Client: What surface of the target does this antibody cover?

Consultant: The target is a DUF86 domain-containing protein from Aurantimicrobium. The Fv covers a mostly helical surface formed by the N-terminal segment, a middle stretch and the C-terminal helix. All structures and binding effects here come from computer modelling, with nothing measured.

Client: Here is the target: MVRRAYARYVDIQQACLAIERYAAESDIDEGMKFDAIRMRPVENGEAVKGLSKAERDATPEIPWNMISGMRDHLAHRYWDTAQPIVMNAATREIPVLLVAVTNVINTSQQEERDQYQ

And the starting Fv, numbered sequentially along each chain: VH: QITLKESGPTLVKPTQTLTLTCTVSGFNLSISLLHWIRQPPGKALEWLGVIWRNGGTSYNAAFMSRLTITKDNSKNQVVLTMNNMDPVDTATYYCAQSHLLIPFIDYWGQGTLVTVSS VL: DIQMTQSPSSLSASVGDRVTITCKASQDIDTSLAWYQQKPGKAPKLLIYDASNRFTGVPDRFSGSGYGTDFTFTISSLQPEDIATYFCQQYDDYPLTFGQGTKLEIK

This is the structural model for those sequences.
């Protein structure tokens, strides 16, 4: 059984993993790190659009406001001021989101195994 | 196999409190969502509320003031309490399970008819 | 609340006929729609989820389509065991809401 919402959670997880990988890269300058990272919050925003309100309400442990806030910094702020905010989020907030999304994905996988075995 | 079974009184007098218990097996109540849904005779289904895996709840606003849903994961039970019953609350009451990520209803209990009359 | 309006309210058809039932949502629900079968005295059974995906064990003659506000449920070749009431349910937002149902009879 393929669940549409599962795919959106995987999209969020993959964007978070990419942010963590780029933020940890030692061989590129900070401007290049920002350029590699900055589209991932937009991708998270697109994945959230693929989830219904009822679907989001069922997983309140996901910090939905943090996803919206980081996307808003990129959409509603001057370009030069967004970089420190996005880079700070990459080290402080994204790991929290990654753990939460990964837990939901793992729980959904176990639920499917338990129900269809 | 997944099973849900509603139990409790089938006749309730007006103003009394209804308590129904849903006993589940074949799935892990600590990671699933459980709903209470009712169907008045000959009418559409009405969603009453849900209890999420973390114990949080959401209730239909039309019933919110008199509705409580609780669960006990160790007993595999979810309990519906509905205060101040009225004859218009006569319905078949179902407990039902949905998957964590999508709140469509996968499995339904057999239902229990609750009649409210003096 | 999202209202689900279903048509027709009842339908008579012969074995082998193609049967079509529709649901209209009062607002855009994307594909967050399910279809259920309910036989008299029984609990509903899930047939279709996400507007078009058959649930496990559901025969190929049952299908669904639609997006946004207009949704269609089809039985391609009606069988005697398909006598039931069919209804849709949206799960775009709480409260979850259901269509009024279509009572399907064999003539």
């Amino acid at each position: 059984m393929v669940r549409r919402a599962y795919a959106r959670y995987v999209d969020i997880q993959q964007a978070c993993l990419a942010i963590e990988r780029y933020a940890a890269e030692s061989d590129i300058d900070e401007g290049m790190k920002f350029d590699a990272i900055r589209m991932r919050p937009v991708e998270n925003g697109e994945a959230v659009k693929g989830l219904s309100k009822a679907e989001r309400d069922a997983t309140p442990e996901i910090p939905w406001n943090m996803i919206s806030g980081m996307r808003d910094h990129l959409a509603h702020r001057y370009w030069d001021t967004a970089q420190p905010i996005v880079m700070n989020a990459a080290t402080r907030e994204i790991p929290v989101l990654l753990v939460a999304v990964t837990n939901v994905i793992n729980t959904s996988q176990q639920e499917e195994r338990d129900q269809y075995q | 196999q997944i099973t849900l079974k509603e139990s409790g009184p089938t006749l309730v007098k007006p103003t009394q409190t209804l308590t129904l218990t849903c006993t589940v097996s074949g799935f892990n109540l600590s990671i699933s969502l459980l709903h209470w849904i009712r169907q008045p005779p000959g009418k559409a289904l009405e969603w009453l509320g849900v209890i999420w895996r973390n114990g949080g709840t959401s209730y239909n606003a039309a019933f919110m003031s008199r509705l409580t849903i609780t669960k006990d994961n160790s007993k595999n039970q979810v309990v519906l309490t509905m205060n101040n019953m009225d004859p218009v609350d006569t319905a078949t009451y179902y407990c039902a399970q949905s998957h964590l990520l999508i709140p469509f209803i996968d499995y339904w209990g057999q239902g229990t008819l609750v009649t409210v009359s003096s | 609340d999202i209202q689900m309006t279903q048509s027709p309210s009842s339908l008579s058809a012969s074995v082998g006929d193609r049967v079509t039932i529709t649901c209209k949502a009062s607002q855009d629900i994307d594909t967050s729609l399910a279809w259920y079968q309910q036989k008299p005295g029984k609990a509903p059974k899930l047939l279709i989820y996400d507007a078009s995906n058959r649930f496990t064990g559901v025969p190929d003659r049952f299908s669904g389509s639609g997006y946004g506000t207009d949704f269609t449920f089809t039985i391609s070749s009606l069988q005697p065991e398909d006598i039931a009431t069919y209804f849709c349910q949206q799960y775009d937002d709480y409260p979850l809401t259901f269509g009024q149902g279509t009572k399907l009879e064999i003539k």

What happens with W to N at position 52 of VH?

Consultant: This mutant is predicted to bind more weakly. The CDR-H2 tryptophan rests against target D57 and A58. The asparagine mutant cannot be placed reliably, so loss of that broad ring surface is only a plausible cause. The starting design remains the incumbent, our best so far.

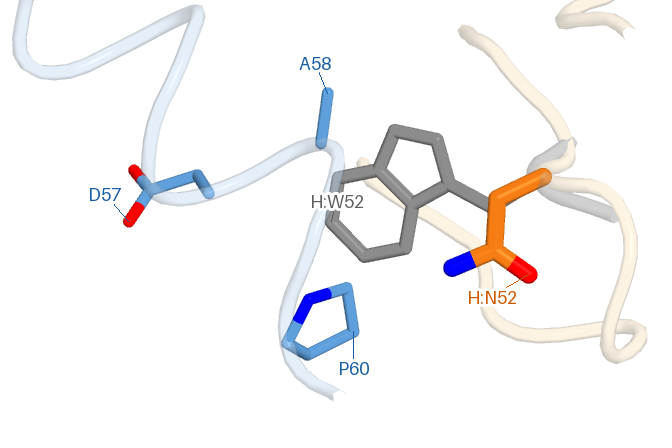
VH W to N at position 52, with the old side chain gray, the new one orange, and target D57, A58 and P60 blue. Here and below, any dashes link polar atoms that lie close in one sampled model; a bond that most other predictions lack is treated as absent in the text.

Client: And Y to M at position 94 of VL?

Consultant: That is expected to hurt. This CDR-L3 tyrosine lies against target A54 and D57. A flexible methionine may be a poor substitute for a flat ring, though the mutant's pose is uncertain. Tyrosine stays.

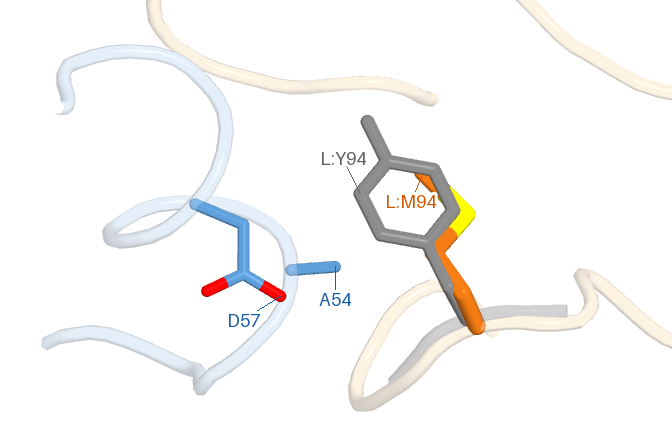
VL Y to M at position 94, beside target A54 and D57.

Client: What about I to Y at position 102 of VH?

Consultant: The swap is predicted to be neutral. Either residue at this CDR-H3 position touches target R3 and A5. Salt bridges appear elsewhere, from VH D106 to target R3 and VL D50 to target R4, but bring no net advantage, so the incumbent stands.

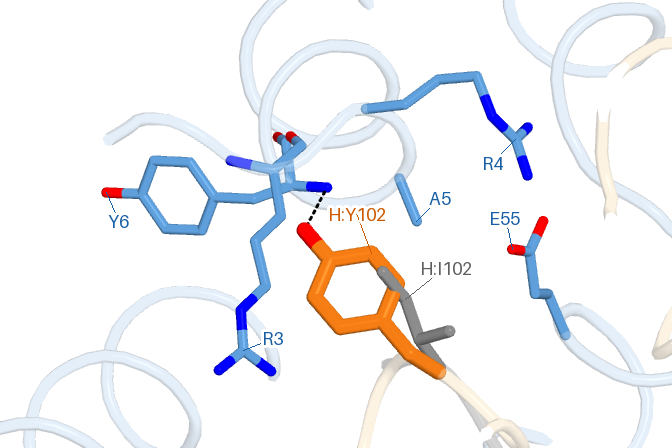
VH I to Y at position 102, with target R3, R4 and A5.

Client: How does S to Y at position 32 of VL fare?

Consultant: It is predicted to bind far more tightly and becomes the incumbent. The CDR-L1 serine hydrogen-bonds to target R4. Tyrosine instead spreads across target R4, L51 and S52 and hydrogen-bonds to the K49 backbone. Nearby, VL D50 gains a salt bridge to target R4, while VL T31 loses its hydrogen bond there. The ring probably fills space that serine leaves empty.

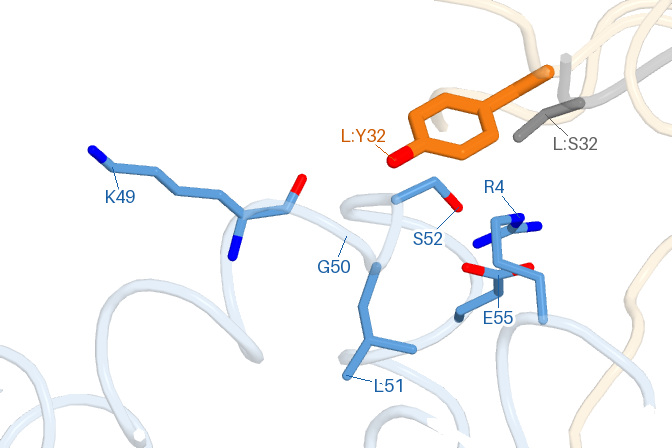
VL S to Y at position 32, with target R4, K49, L51 and S52.

Client: And Y to H at position 32 of VL?

Consultant: Much weaker binding is predicted. Histidine is aromatic but shorter, so it may neither cover target R4, L51 and S52 nor reach the K49 backbone as tyrosine does. There is no dependable pose to confirm this.

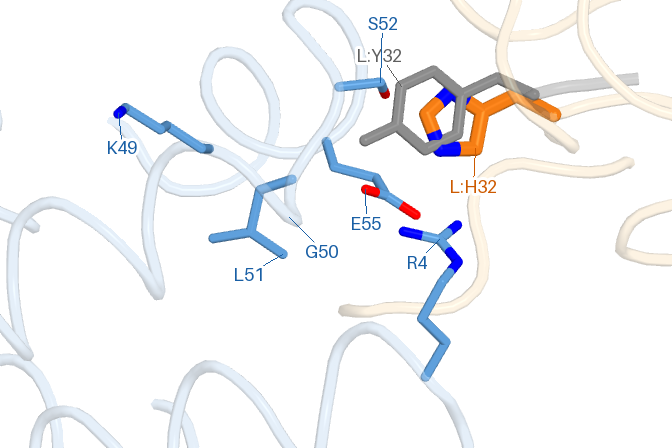
VL Y to H at position 32, near target R4, K49, L51 and S52.

Client: What about Y to G at position 32 of VL?

Consultant: This is predicted to be strongly deleterious. The mutant's placement is unresolved, but glycine has no side chain to replace the tyrosine's packing or hydrogen bond, and it may loosen the loop. Tyrosine is kept.

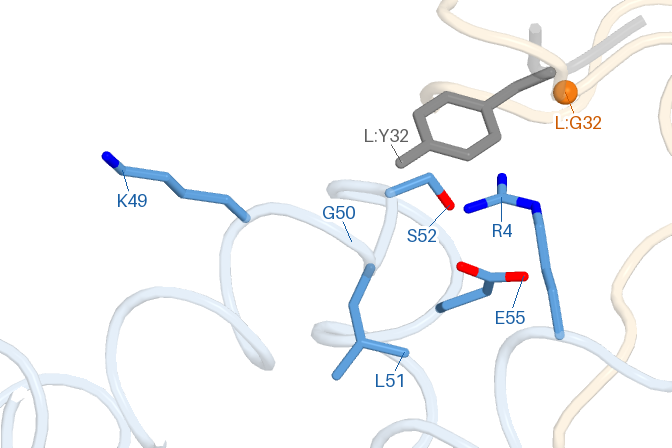
VL Y to G at position 32, near target R4, K49, L51 and S52.

Client: What does I to E at position 102 of VH do?

Consultant: It is expected to help, and is carried forward. In the incumbent, isoleucine touches only target R3. Glutamate lies against R3 and A5, forms a salt bridge with R3 and hydrogen-bonds to the backbone of R4 and A5. A carboxylate suits both arginine and backbone amides, which apparently outweighs having the target's acidic E55 nearby.

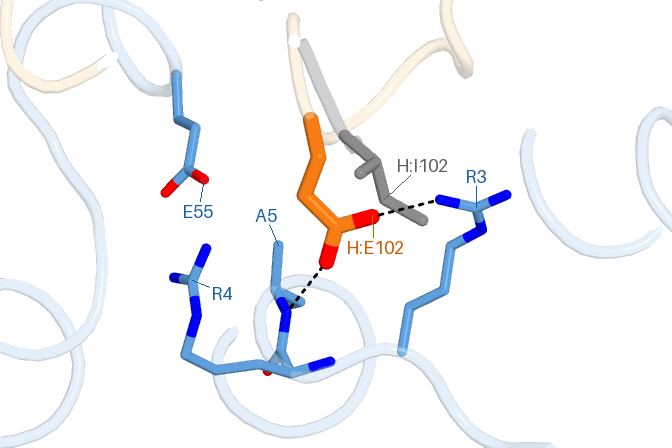
VH I to E at position 102, with target R3, R4, A5 and E55.

Client: And Y to W at position 94 of VL?

Consultant: Predicted binding is about the same, so tyrosine stays. By now tyrosine touches just target A54. Tryptophan adds contact with D57 and a hydrogen bond to the A54 backbone, without evident benefit. Either aromatic ring seems to serve.

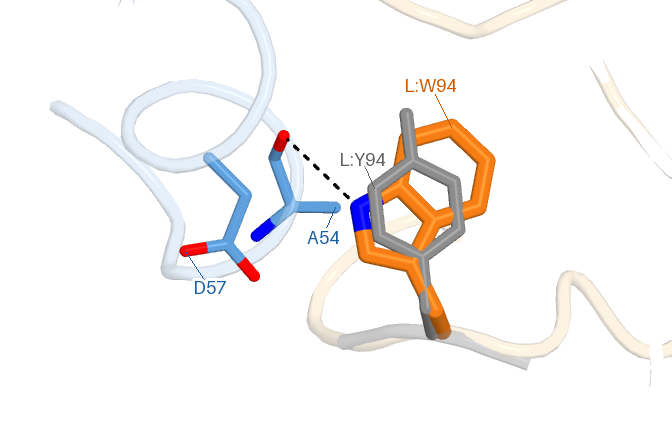
VL Y to W at position 94, beside target A54 and D57.

Client: How about L to F at position 100 of VH?

Consultant: That swap is predicted to be neutral and is not kept. The CDR-H3 leucine sits against target T107 and S108, with a backbone hydrogen bond to E111. Phenylalanine also reaches T59 and V104, but that bond disappears, as does the one from VH S32 to target E111. Gains and losses may cancel.

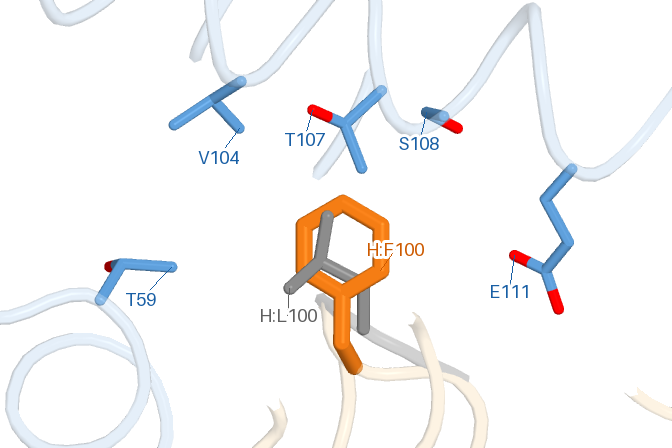
VH L to F at position 100, with target T59, V104, T107, S108 and E111.

Client: What follows from E to W at position 102 of VH?

Consultant: The mutant is predicted to bind far more weakly, so glutamate stays. The swap removes the carboxylate that engages target R3 and the neighbouring backbone. Since tyrosine matches isoleucine here, a ring as such seems tolerable, but tryptophan may be too bulky. Without a trustworthy pose, that remains conjecture.

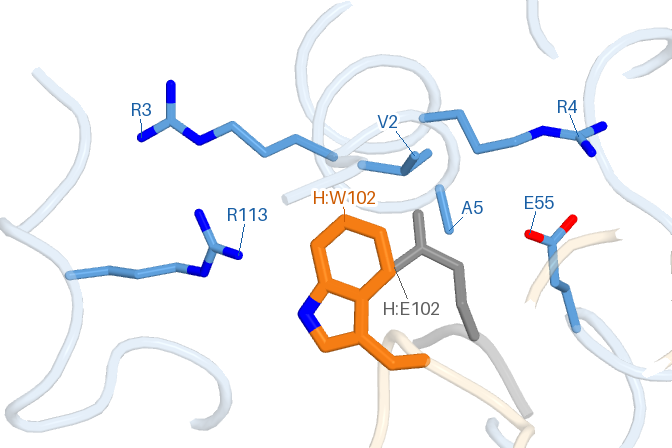
VH E to W at position 102, with target R3, R4, A5 and E55.

Client: And Y to D at position 94 of VL?

Consultant: It is expected to hurt badly, leaving the incumbent in place. Aspartate gives up the ring against target A54 and could put negative charge near D57. Repulsion would fit a larger penalty than methionine's, although the mutant's geometry is uncertain.

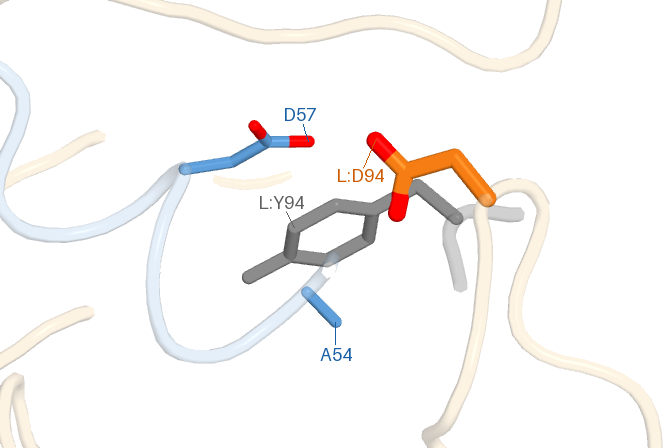
VL Y to D at position 94, laid onto the incumbent's pose beside target A54 and D57.

Client: What about D to Q at position 93 of VL?

Consultant: No real change is predicted, and aspartate stays. This CDR-L3 residue forms a salt bridge with target K53 but also sits near the like-charged D57. Glutamine still touches K53, and presumably sheds attraction and repulsion in similar measure.

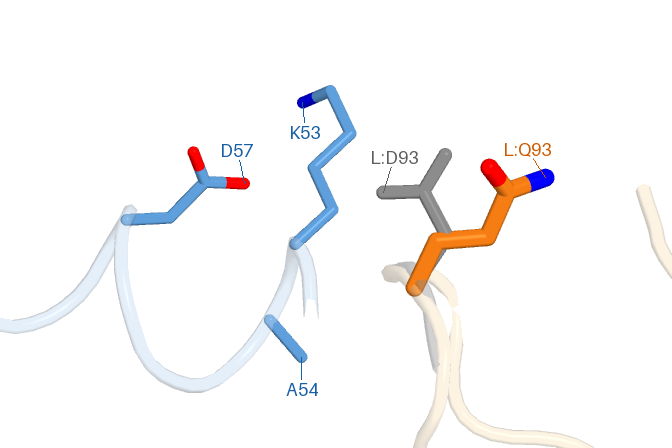
VL D to Q at position 93, with target K53, A54 and D57.

Client: How does L to Q at position 101 of VH fare?

Consultant: It is predicted to be highly deleterious. The CDR-H3 leucine nestles among target A5, Y6, Y9 and S108, whereas glutamine retains only Y9. A polar amide is probably ill suited to this largely nonpolar pocket, and leucine is retained.

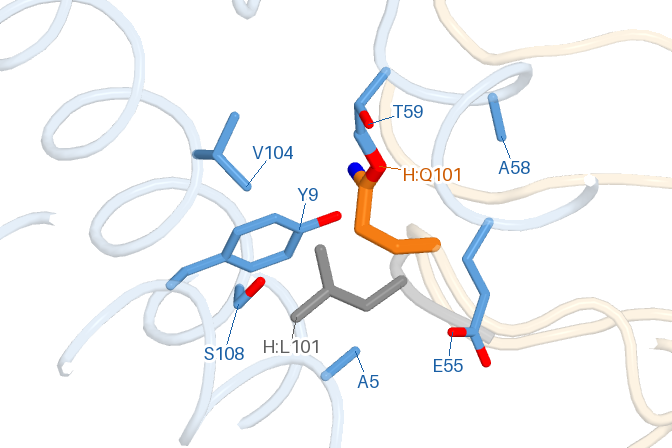
VH L to Q at position 101, with target A5, Y9, V104 and S108.

Client: And H to R at position 99 of VH?

Consultant: This swap is predicted to be beneficial and joins the incumbent. The CDR-H3 histidine touches target R3 and E111, hydrogen-bonding to the latter. Arginine forms salt bridges with both E111 and E112, and VH F104 gains contact with target R3. A long, positive side chain seems to suit the acidic helix enough to offset its closeness to R3.

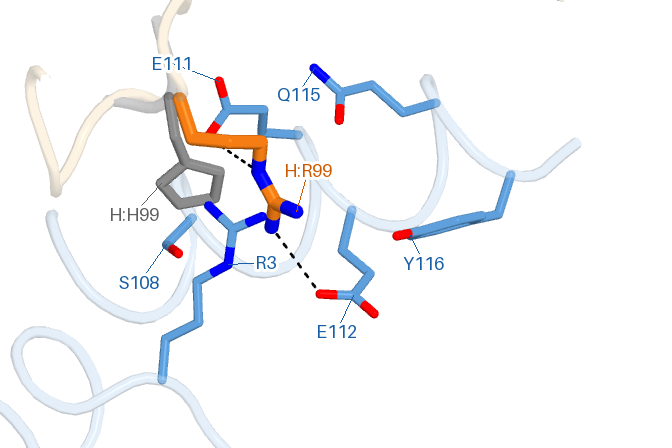
VH H to R at position 99, with target R3, E111 and E112.

Client: What does Q to N at position 97 of VH do?

Consultant: The mutant is predicted to bind more weakly, so glutamine stays. That CDR-H3 glutamine only grazes target E111 and Q115. Asparagine gains a hydrogen bond to target Y116, but VH R99 loses its salt bridge to E111, and VH P103 and F104 lose contact with target A54 and R3, respectively. The shorter side chain may shift the loop.

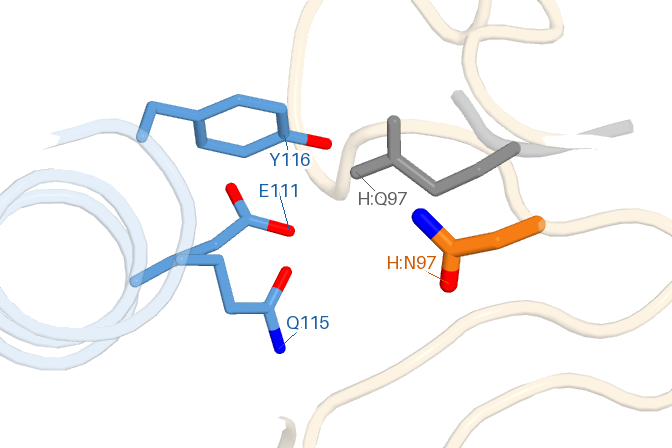
VH Q to N at position 97, with target E111, Q115 and Y116.

Client: And L to M at position 34 of VH?

Consultant: It is predicted to be neutral, and the incumbent stands. Neither residue at this CDR-H1 position makes lasting contact with the target. The hydrogen bond from VH S32 to target E111 drops out at no apparent cost.

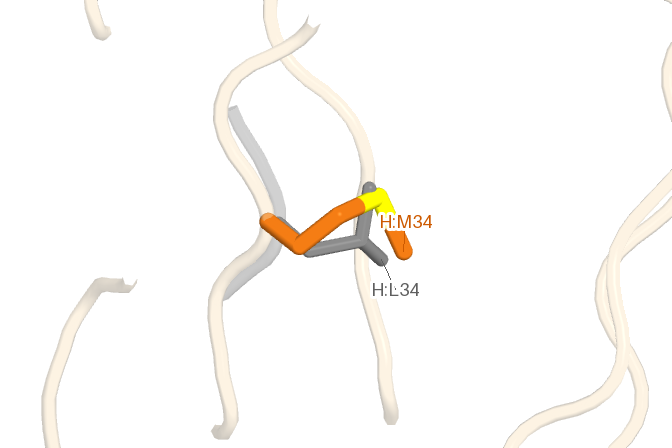
VH L to M at position 34, with no target residue close enough to draw.

Client: Which design comes out best overall?

Consultant: The one combining S to Y at position 32 of VL with I to E at position 102 and H to R at position 99 of VH. It is predicted to bind far more tightly than the start, with a confidently modelled interface.

Its sequence is: VH: QITLKESGPTLVKPTQTLTLTCTVSGFNLSISLLHWIRQPPGKALEWLGVIWRNGGTSYNAAFMSRLTITKDNSKNQVVLTMNNMDPVDTATYYCAQSRLLEPFIDYWGQGTLVTVSS VL: DIQMTQSPSSLSASVGDRVTITCKASQDIDTYLAWYQQKPGKAPKLLIYDASNRFTGVPDRFSGSGYGTDFTFTISSLQPEDIATYFCQQYDDYPLTFGQGTKLEIK

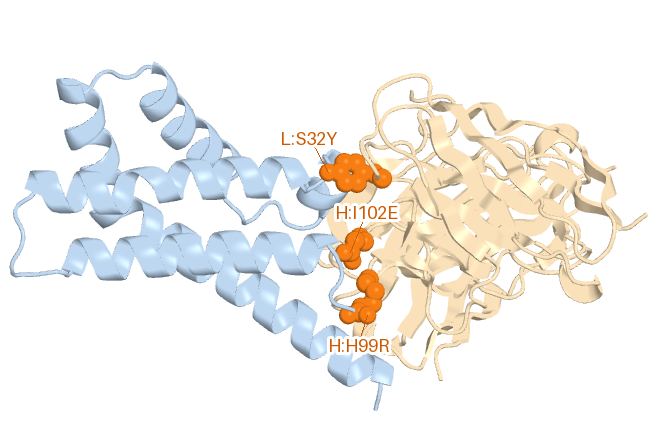
The whole final complex, with the target pale blue, the binder pale orange and side chains that differ from the start as orange spheres.

Client: So what does this target want from a binder?

Consultant: The predictions favor matching charge to each patch: glutamate at VH 102 for target R3 and the nearby backbone, and arginine at VH 99 for target E111 and E112. They favor tyrosine at VL 32, long enough to cover target R4, L51 and S52 while bonding to backbone. They also favor nonpolar leucine at VH 101 against target A5, Y6 and Y9, and aromatic rings at VH 52 and VL 94 over the target's A54 to A58 stretch. VH 34, VH 100 and VL 93 tolerate the swaps tried.

On the same evidence, avoid smaller residues at VL 32 or VH 52, a polar one at VH 101, tryptophan at VH 102 and an acid at VL 94. Keep glutamine at VH 97, where shortening adds a hydrogen bond but appears to cost its neighbours their contacts.